The starting design is a helical minibinder of 65 residues, modelled against an anti-sigma factor antagonist from Amycolatopsis. All structures and effects on binding described here are computed, not measured.

Target sequence: MTSGLTCTWSTPSADTARVEVVGDLEFATAGLLLRLVTDRLADHPGVREVHLDCGEIGFCDSSGLSELLKVHRAVVGTGRRLRLDNRKPALDRLLALTGTARYLTGETTDSRVVRDS

Starting binder: SSEEERVLVLYELLVRRIQRAKRKGIPVKISEIENFLDLVAPFLERKDSVEILRSKIRELLREFQ

The binder rests on two helices. In helix 1, Arg6, Val9 and Leu10 cover target Leu97 to Gly99, and Leu13 sits against target Asp61, Ser62, Leu65 and Leu94. Further along, Arg16, Arg17 and Arg20 reach the target loops bearing Glu26, Phe59 and Asp61. Helix 2 lays Phe36, Leu39 and Phe43 along the target helix that carries Leu65 and Leu69.

Every replacement is in the binder. Each mutant is made from and compared with the parent, the best design so far.

Problem: Leu10 touches target Thr98, Arg17 meets target Phe27, Asp61 and Ser63, Arg20 contacts target Glu26 and Phe59, and Lys24 grazes target Ala28. What do L10I, R17K, R20A and K24E do together?

Solution: The modelled interface deteriorates sharply, so the parent stays. Ile10 hardly reaches Thr98, Lys17 keeps only a hydrogen bond to Ser63, and Ala20 and Glu24 make no lasting contact. Binder Leu13 and Leu14 also lose contacts. Helix 1 seems to loosen along its length, though no single replacement can be blamed.

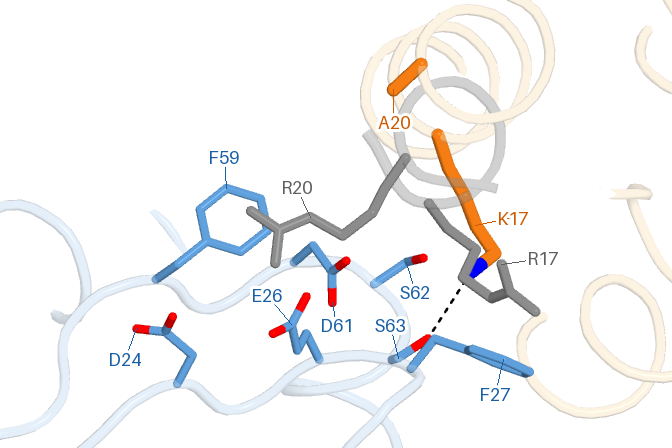
R17K and R20A near target Glu26, Phe27, Phe59, Asp61 and Ser63, with old side chains gray, new ones orange and target residues blue. These views use one predicted model apiece and draw its polar contacts as dashes; the text follows the consensus of the predictions, so the two can differ.

Problem: Arg17 lies against target Phe27 and Asp61 and hydrogen-bonds to target Ser63. What happens with R17M alone?

Solution: This replacement is predicted to stabilize the complex, and the mutant becomes the parent. Met17 keeps the packing on Phe27 and Asp61, although neither it nor binder Glu32 bonds to Ser63. A flexible, uncharged chain may fill this space without the cost of stripping water from arginine.

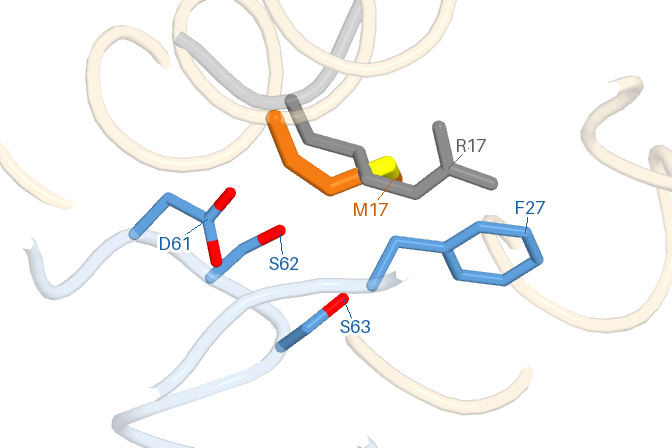
R17M beside target Phe27, Asp61, Ser62 and Ser63.

Problem: Arg16 rests on target Phe59 and Asp61 and hydrogen-bonds to the backbone of target Cys60. How does R16H fare?

Solution: The modelled interface deteriorates, and the parent is kept. His16 holds no steady contact, binder Leu13 loses its backbone hydrogen bond to target Ser62, and binder Arg20 stops packing on target Glu26. Histidine probably lacks the reach to lie across this loop and bond to its backbone.

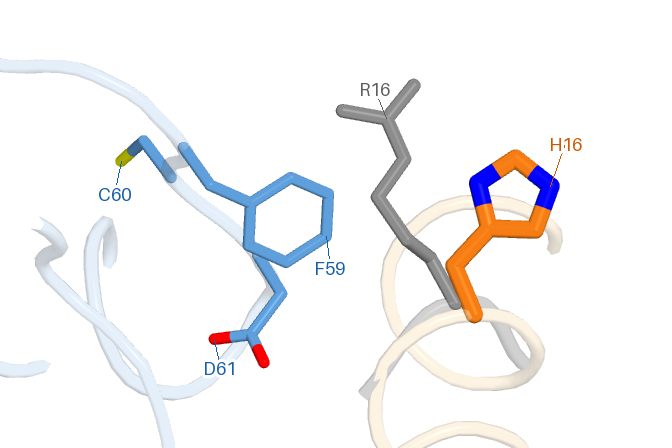
R16H with target Phe59, Cys60 and Asp61.

Problem: Leu13 contacts target Asp61, Ser62 and Leu94, and its backbone bonds to that of Ser62. What is the effect of L13V?

Solution: Valine is predicted to destabilize the complex and is not retained. It preserves the Asp61 and Ser62 contacts, including the hydrogen bond, but falls short of Leu94. The site appears to need a nonpolar side chain of leucine's length.

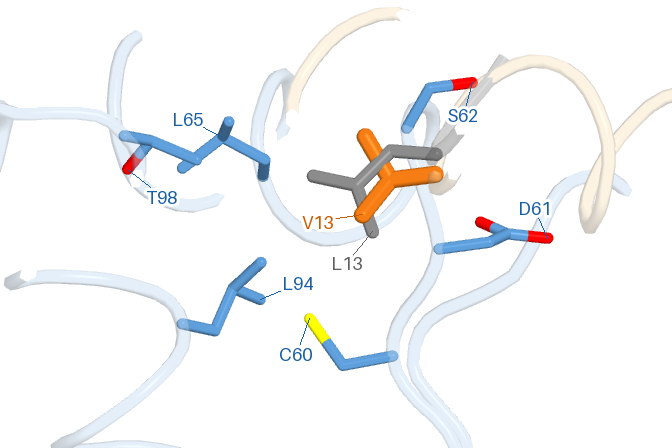
L13V among target Asp61, Ser62, Leu65 and Leu94.

Problem: Leu10 touches target Thr98, Leu14 target Ser62, and Leu39 target Ser66 and Lys70, while Pro27 brushes target Phe27. What follows from L10Y, L14K, P27L and L39F?

Solution: Together they are predicted to destabilize the complex, leaving the parent in place. Tyr10 adds target Leu65 and a hydrogen bond to the Thr98 backbone, Lys14 bonds to Ser62, and Leu27 remains marginal. Phe39 gives up Ser66 and gains target Leu69 and Arg73. These mostly richer contacts do not explain the loss.

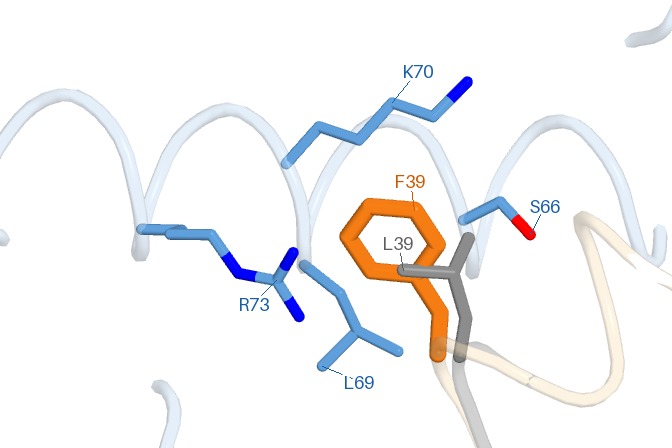
L39F facing target Ser66, Leu69, Lys70 and Arg73.

Problem: Met17 sits against target Phe27 and Asp61. What does M17I do?

Solution: The modelled interface deteriorates severely, and Met17 stays. The mutant has no reliable placement on the target, so its contacts cannot be read. Isoleucine is shorter and branches next to the backbone, which suggests that shape matters here as well as nonpolar character.

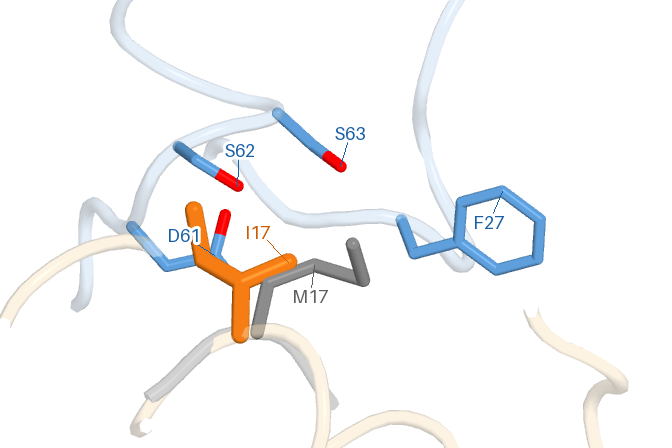
M17I laid onto the parent's pose, near target Phe27, Asp61, Ser62 and Ser63.

Problem: In the current parent, Lys24 forms a salt bridge with target Glu26. What comes of K24E on its own?

Solution: The modelled interface is about as good as before, and the parent stands. Glu24 makes no stable contact, while small gains and losses appear elsewhere. The salt bridge seems dispensable, perhaps because water competes well for charges at the edge of an interface.

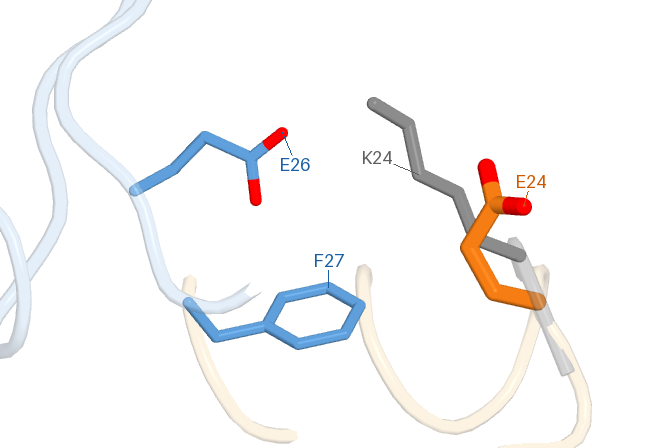
K24E near target Glu26 and Phe27.

Problem: Val9 touches target Leu97, Leu10 touches target Thr98, Ala21 skims target Phe27, and Lys56 has no target partner. How do V9A, L10F, A21Q and K56L fare?

Solution: The modelled interface improves, and all four replacements pass into the new parent. Ala9 touches Leu97 and Thr98, Phe10 spans Thr98 and target Leu65, and Gln21 packs on Phe27, which binder Met17 and Ile26 now leave. Leu56 makes no contact. Binder Ser1 gains hydrogen bonds to the backbone of target Ala96 and Leu97. A small residue beside a large one may seat helix 1 more snugly, but the credit belongs to the group.

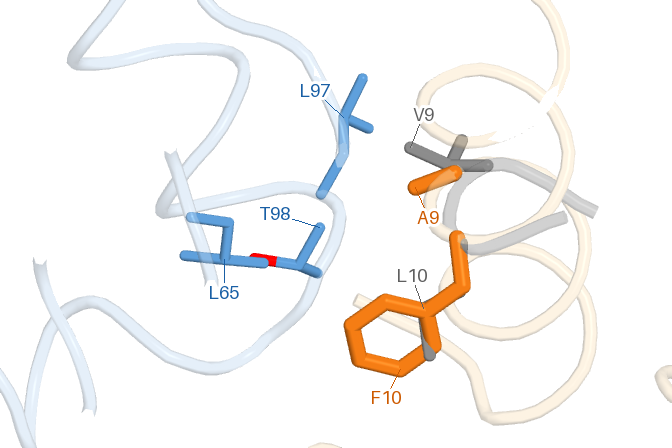
V9A and L10F against target Leu65, Leu97 and Thr98.

Problem: Arg6 covers target Thr98 and Gly99, Arg16 holds target Phe59 to Asp61, Arg20 forms salt bridges with target Asp24 and Glu26, and Glu32 touches target Phe27. What do R6F, R16E, R20W and E32K bring?

Solution: This mutant is predicted to destabilize the complex and is set aside. The binder adopts a different pose, with Glu16 paired to target Lys70 and Phe6, Trp20 and Lys32 lacking steady partners. Removing the arginines that face the acidic loops plausibly undoes the original alignment.

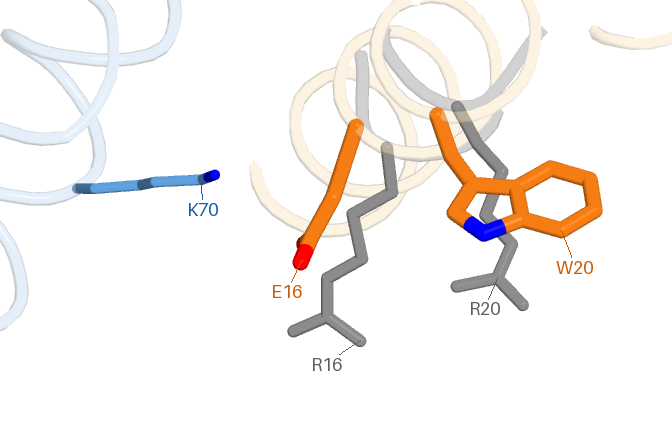
R16E and R20W with target Lys70, the old binder laid onto the new pose.

Problem: Arg6 and Arg16 sit as just described, Leu39 meets target Ser66, Leu69 and Lys70, and Phe43 meets target Leu69, Thr100 and Tyr103. What results from R6K, R16Y, L39E and F43I?

Solution: A large destabilization is predicted, and the parent remains. Lys6 and Ile43 keep the old partners. Tyr16 retains only target Phe59, and Glu39 trades Leu69 for a salt bridge with target Arg73. As with His16, the backbone bonds to target Cys60 and Ser62 disappear. That loss and the reduced nonpolar cover on Leu69 are both plausible causes.

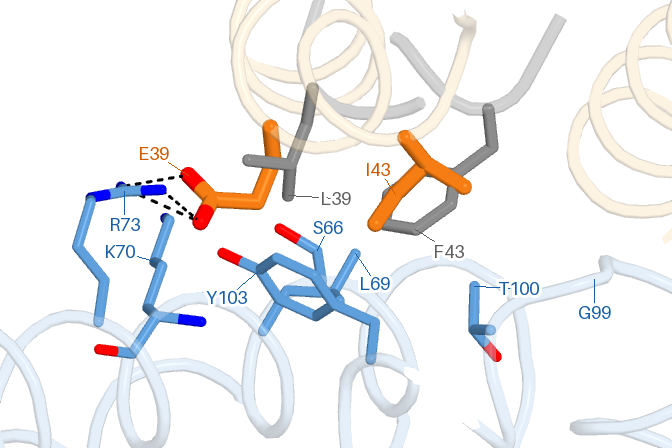
F43I and L39E near target Leu69, Lys70, Arg73, Thr100 and Tyr103.

Problem: Glu32 leans on target Phe27, while Ile26, Ala41 and Ile52 have no steady target contact. What is the effect of I26V, E32A, A41V and I52T?

Solution: Predicted stability hardly moves, so the parent is kept. Ala32 still touches Phe27, binder Lys29 joins it, and the other three new residues stay clear of the target. The glutamate's charge appears unnecessary here.

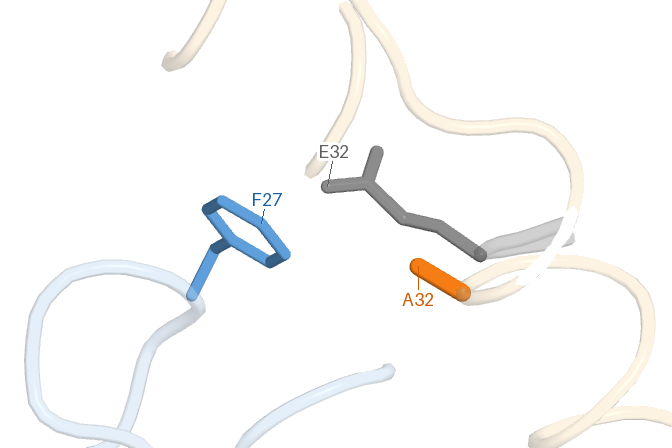
E32A beside target Phe27.

Problem: Leu13 nestles among target Asp61, Ser62, Leu65 and Leu94. What happens with L13E?

Solution: Glutamate is predicted to destabilize the complex strongly and is discarded. The pose shifts, leaving Glu13 on target Leu97 and binder Arg16 near the like charge of target Arg93. Binder Ser1 loses its contacts. A carboxylate is probably too costly to bury between leucines and next to an aspartate.

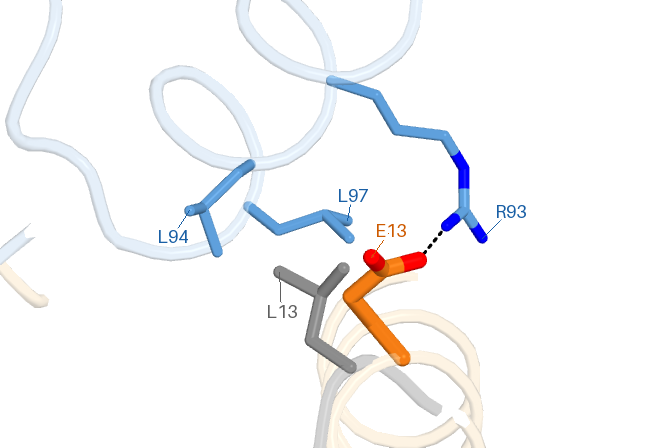
L13E with target Arg93, Leu94 and Leu97, the old binder laid onto the new pose.

Problem: Lys24 pairs with target Glu26, whereas binder Glu4, Gln19 and Leu61 make no lasting target contact. How do E4R, Q19R, K24R and L61V fare?

Solution: No clear change in the modelled interface results, and the parent carries on. Arg24 keeps the salt bridge, and the others still have no partner. Extra positive charge seems to offer little where it does not meet the target.

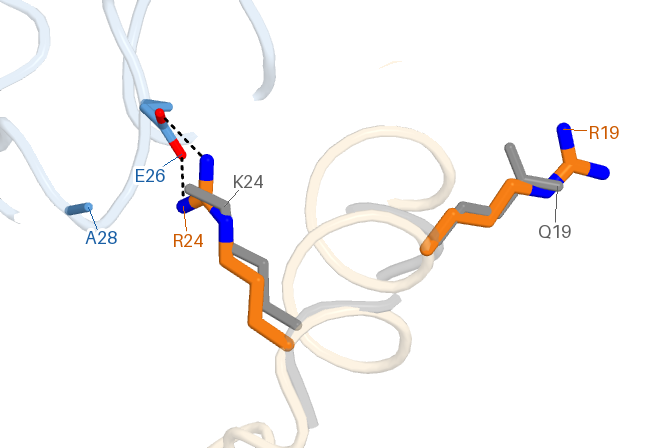
K24R and Q19R with target Glu26 and Ala28.

Problem: Glu32 packs against target Phe27. What does E32S do?

Solution: The complex is predicted to be about equally stable, and Glu32 stays. Ser32 only grazes Phe27, so this contact probably contributes little.

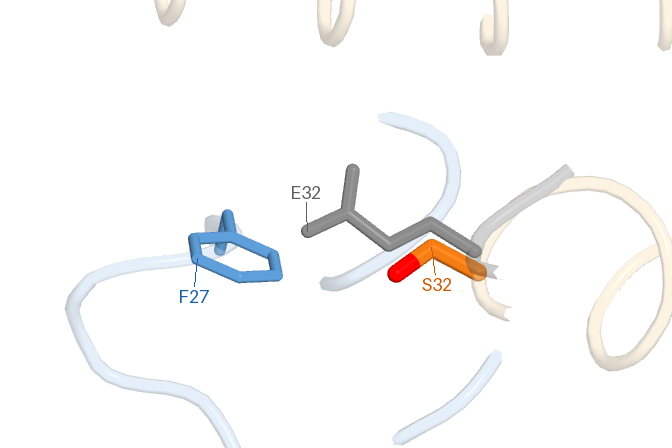
E32S next to target Phe27.

Problem: Lys47, in helix 3, has no steady contact with the target. What follows from K47P?

Solution: The modelled interface is essentially unchanged, as is the parent. Pro47 is also clear of the target. Proline often breaks helices, but it may be tolerated here because it lies near the start of one.

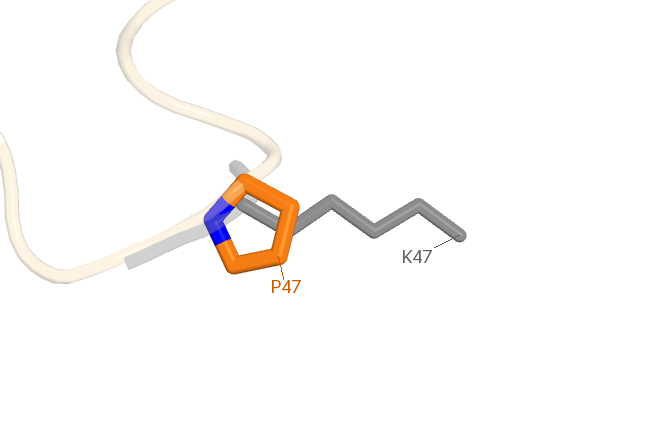
K47P, with no target residue close enough to be drawn.

Problem: Arg6 covers target Thr98 and Gly99, Glu32 touches target Phe27, Leu39 meets target Ser66, Leu69 and Lys70, and Val40 brushes target Leu65 and Leu69. What comes of R6Y, E32K, L39N and V40T?

Solution: The modelled interface deteriorates greatly, and the mutant is dropped. Tyr6 adds target Leu97, but binder Ser1 loses its hold there and on target Ala96. Asn39 leaves Ser66 and Leu69 and hydrogen-bonds to target Arg73, while Lys32 and Thr40 keep the old contacts. Poorer packing at position 39 and the release of Ser1 may both contribute.

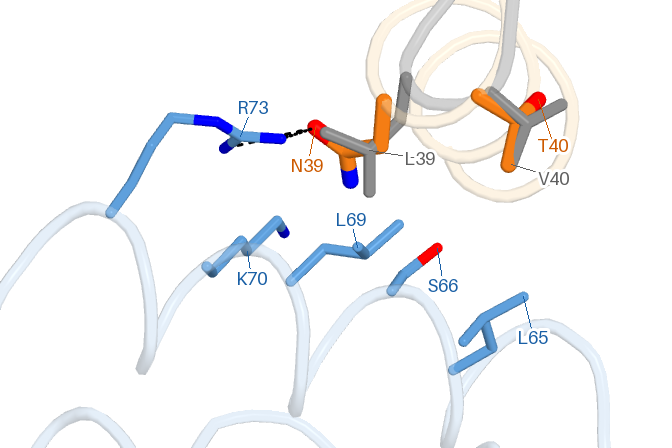
L39N and V40T facing target Leu65, Ser66, Leu69, Lys70 and Arg73.

The best design overall carries V9A, L10F, R17M, A21Q and K56L. Its interface is modelled with confidence, and it is predicted to form a more stable complex than the starting design.

Final binder: SSEEERVLAFYELLVRMIQRQKRKGIPVKISEIENFLDLVAPFLERKDSVEILRSLIRELLREFQ

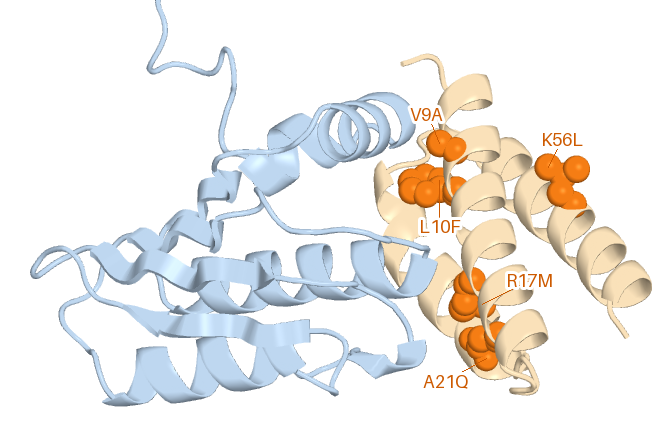
The final complex, with the target pale blue, the binder pale orange and side chains that differ from the start as orange spheres.

Against this target, the predictions favor a well-seated helix 1. Position 13 prefers leucine, nonpolar and long enough to reach target Leu94. Position 16 prefers arginine, which spans target Phe59 to Asp61 and bonds to the loop backbone. At position 17, flexible methionine does better than arginine and far better than isoleucine. Ala9 and Phe10 over target Leu65, Leu97 and Thr98, and Gln21 on target Phe27, are favored as part of a group.

Arg6, Arg20 facing target Asp24 and Glu26, and Leu39 and Phe43 around target Leu69 are worth keeping, although they are replaced only alongside other residues. Phe36 also packs on the target but is untested. Positions 24 and 32 and the tested sites away from the target allow more freedom. The predictions disfavor shortening or charging position 13, removing Arg16 and branching position 17 near the backbone, and they give no support to trading nonpolar packing at position 39 for a polar bond to target Arg73.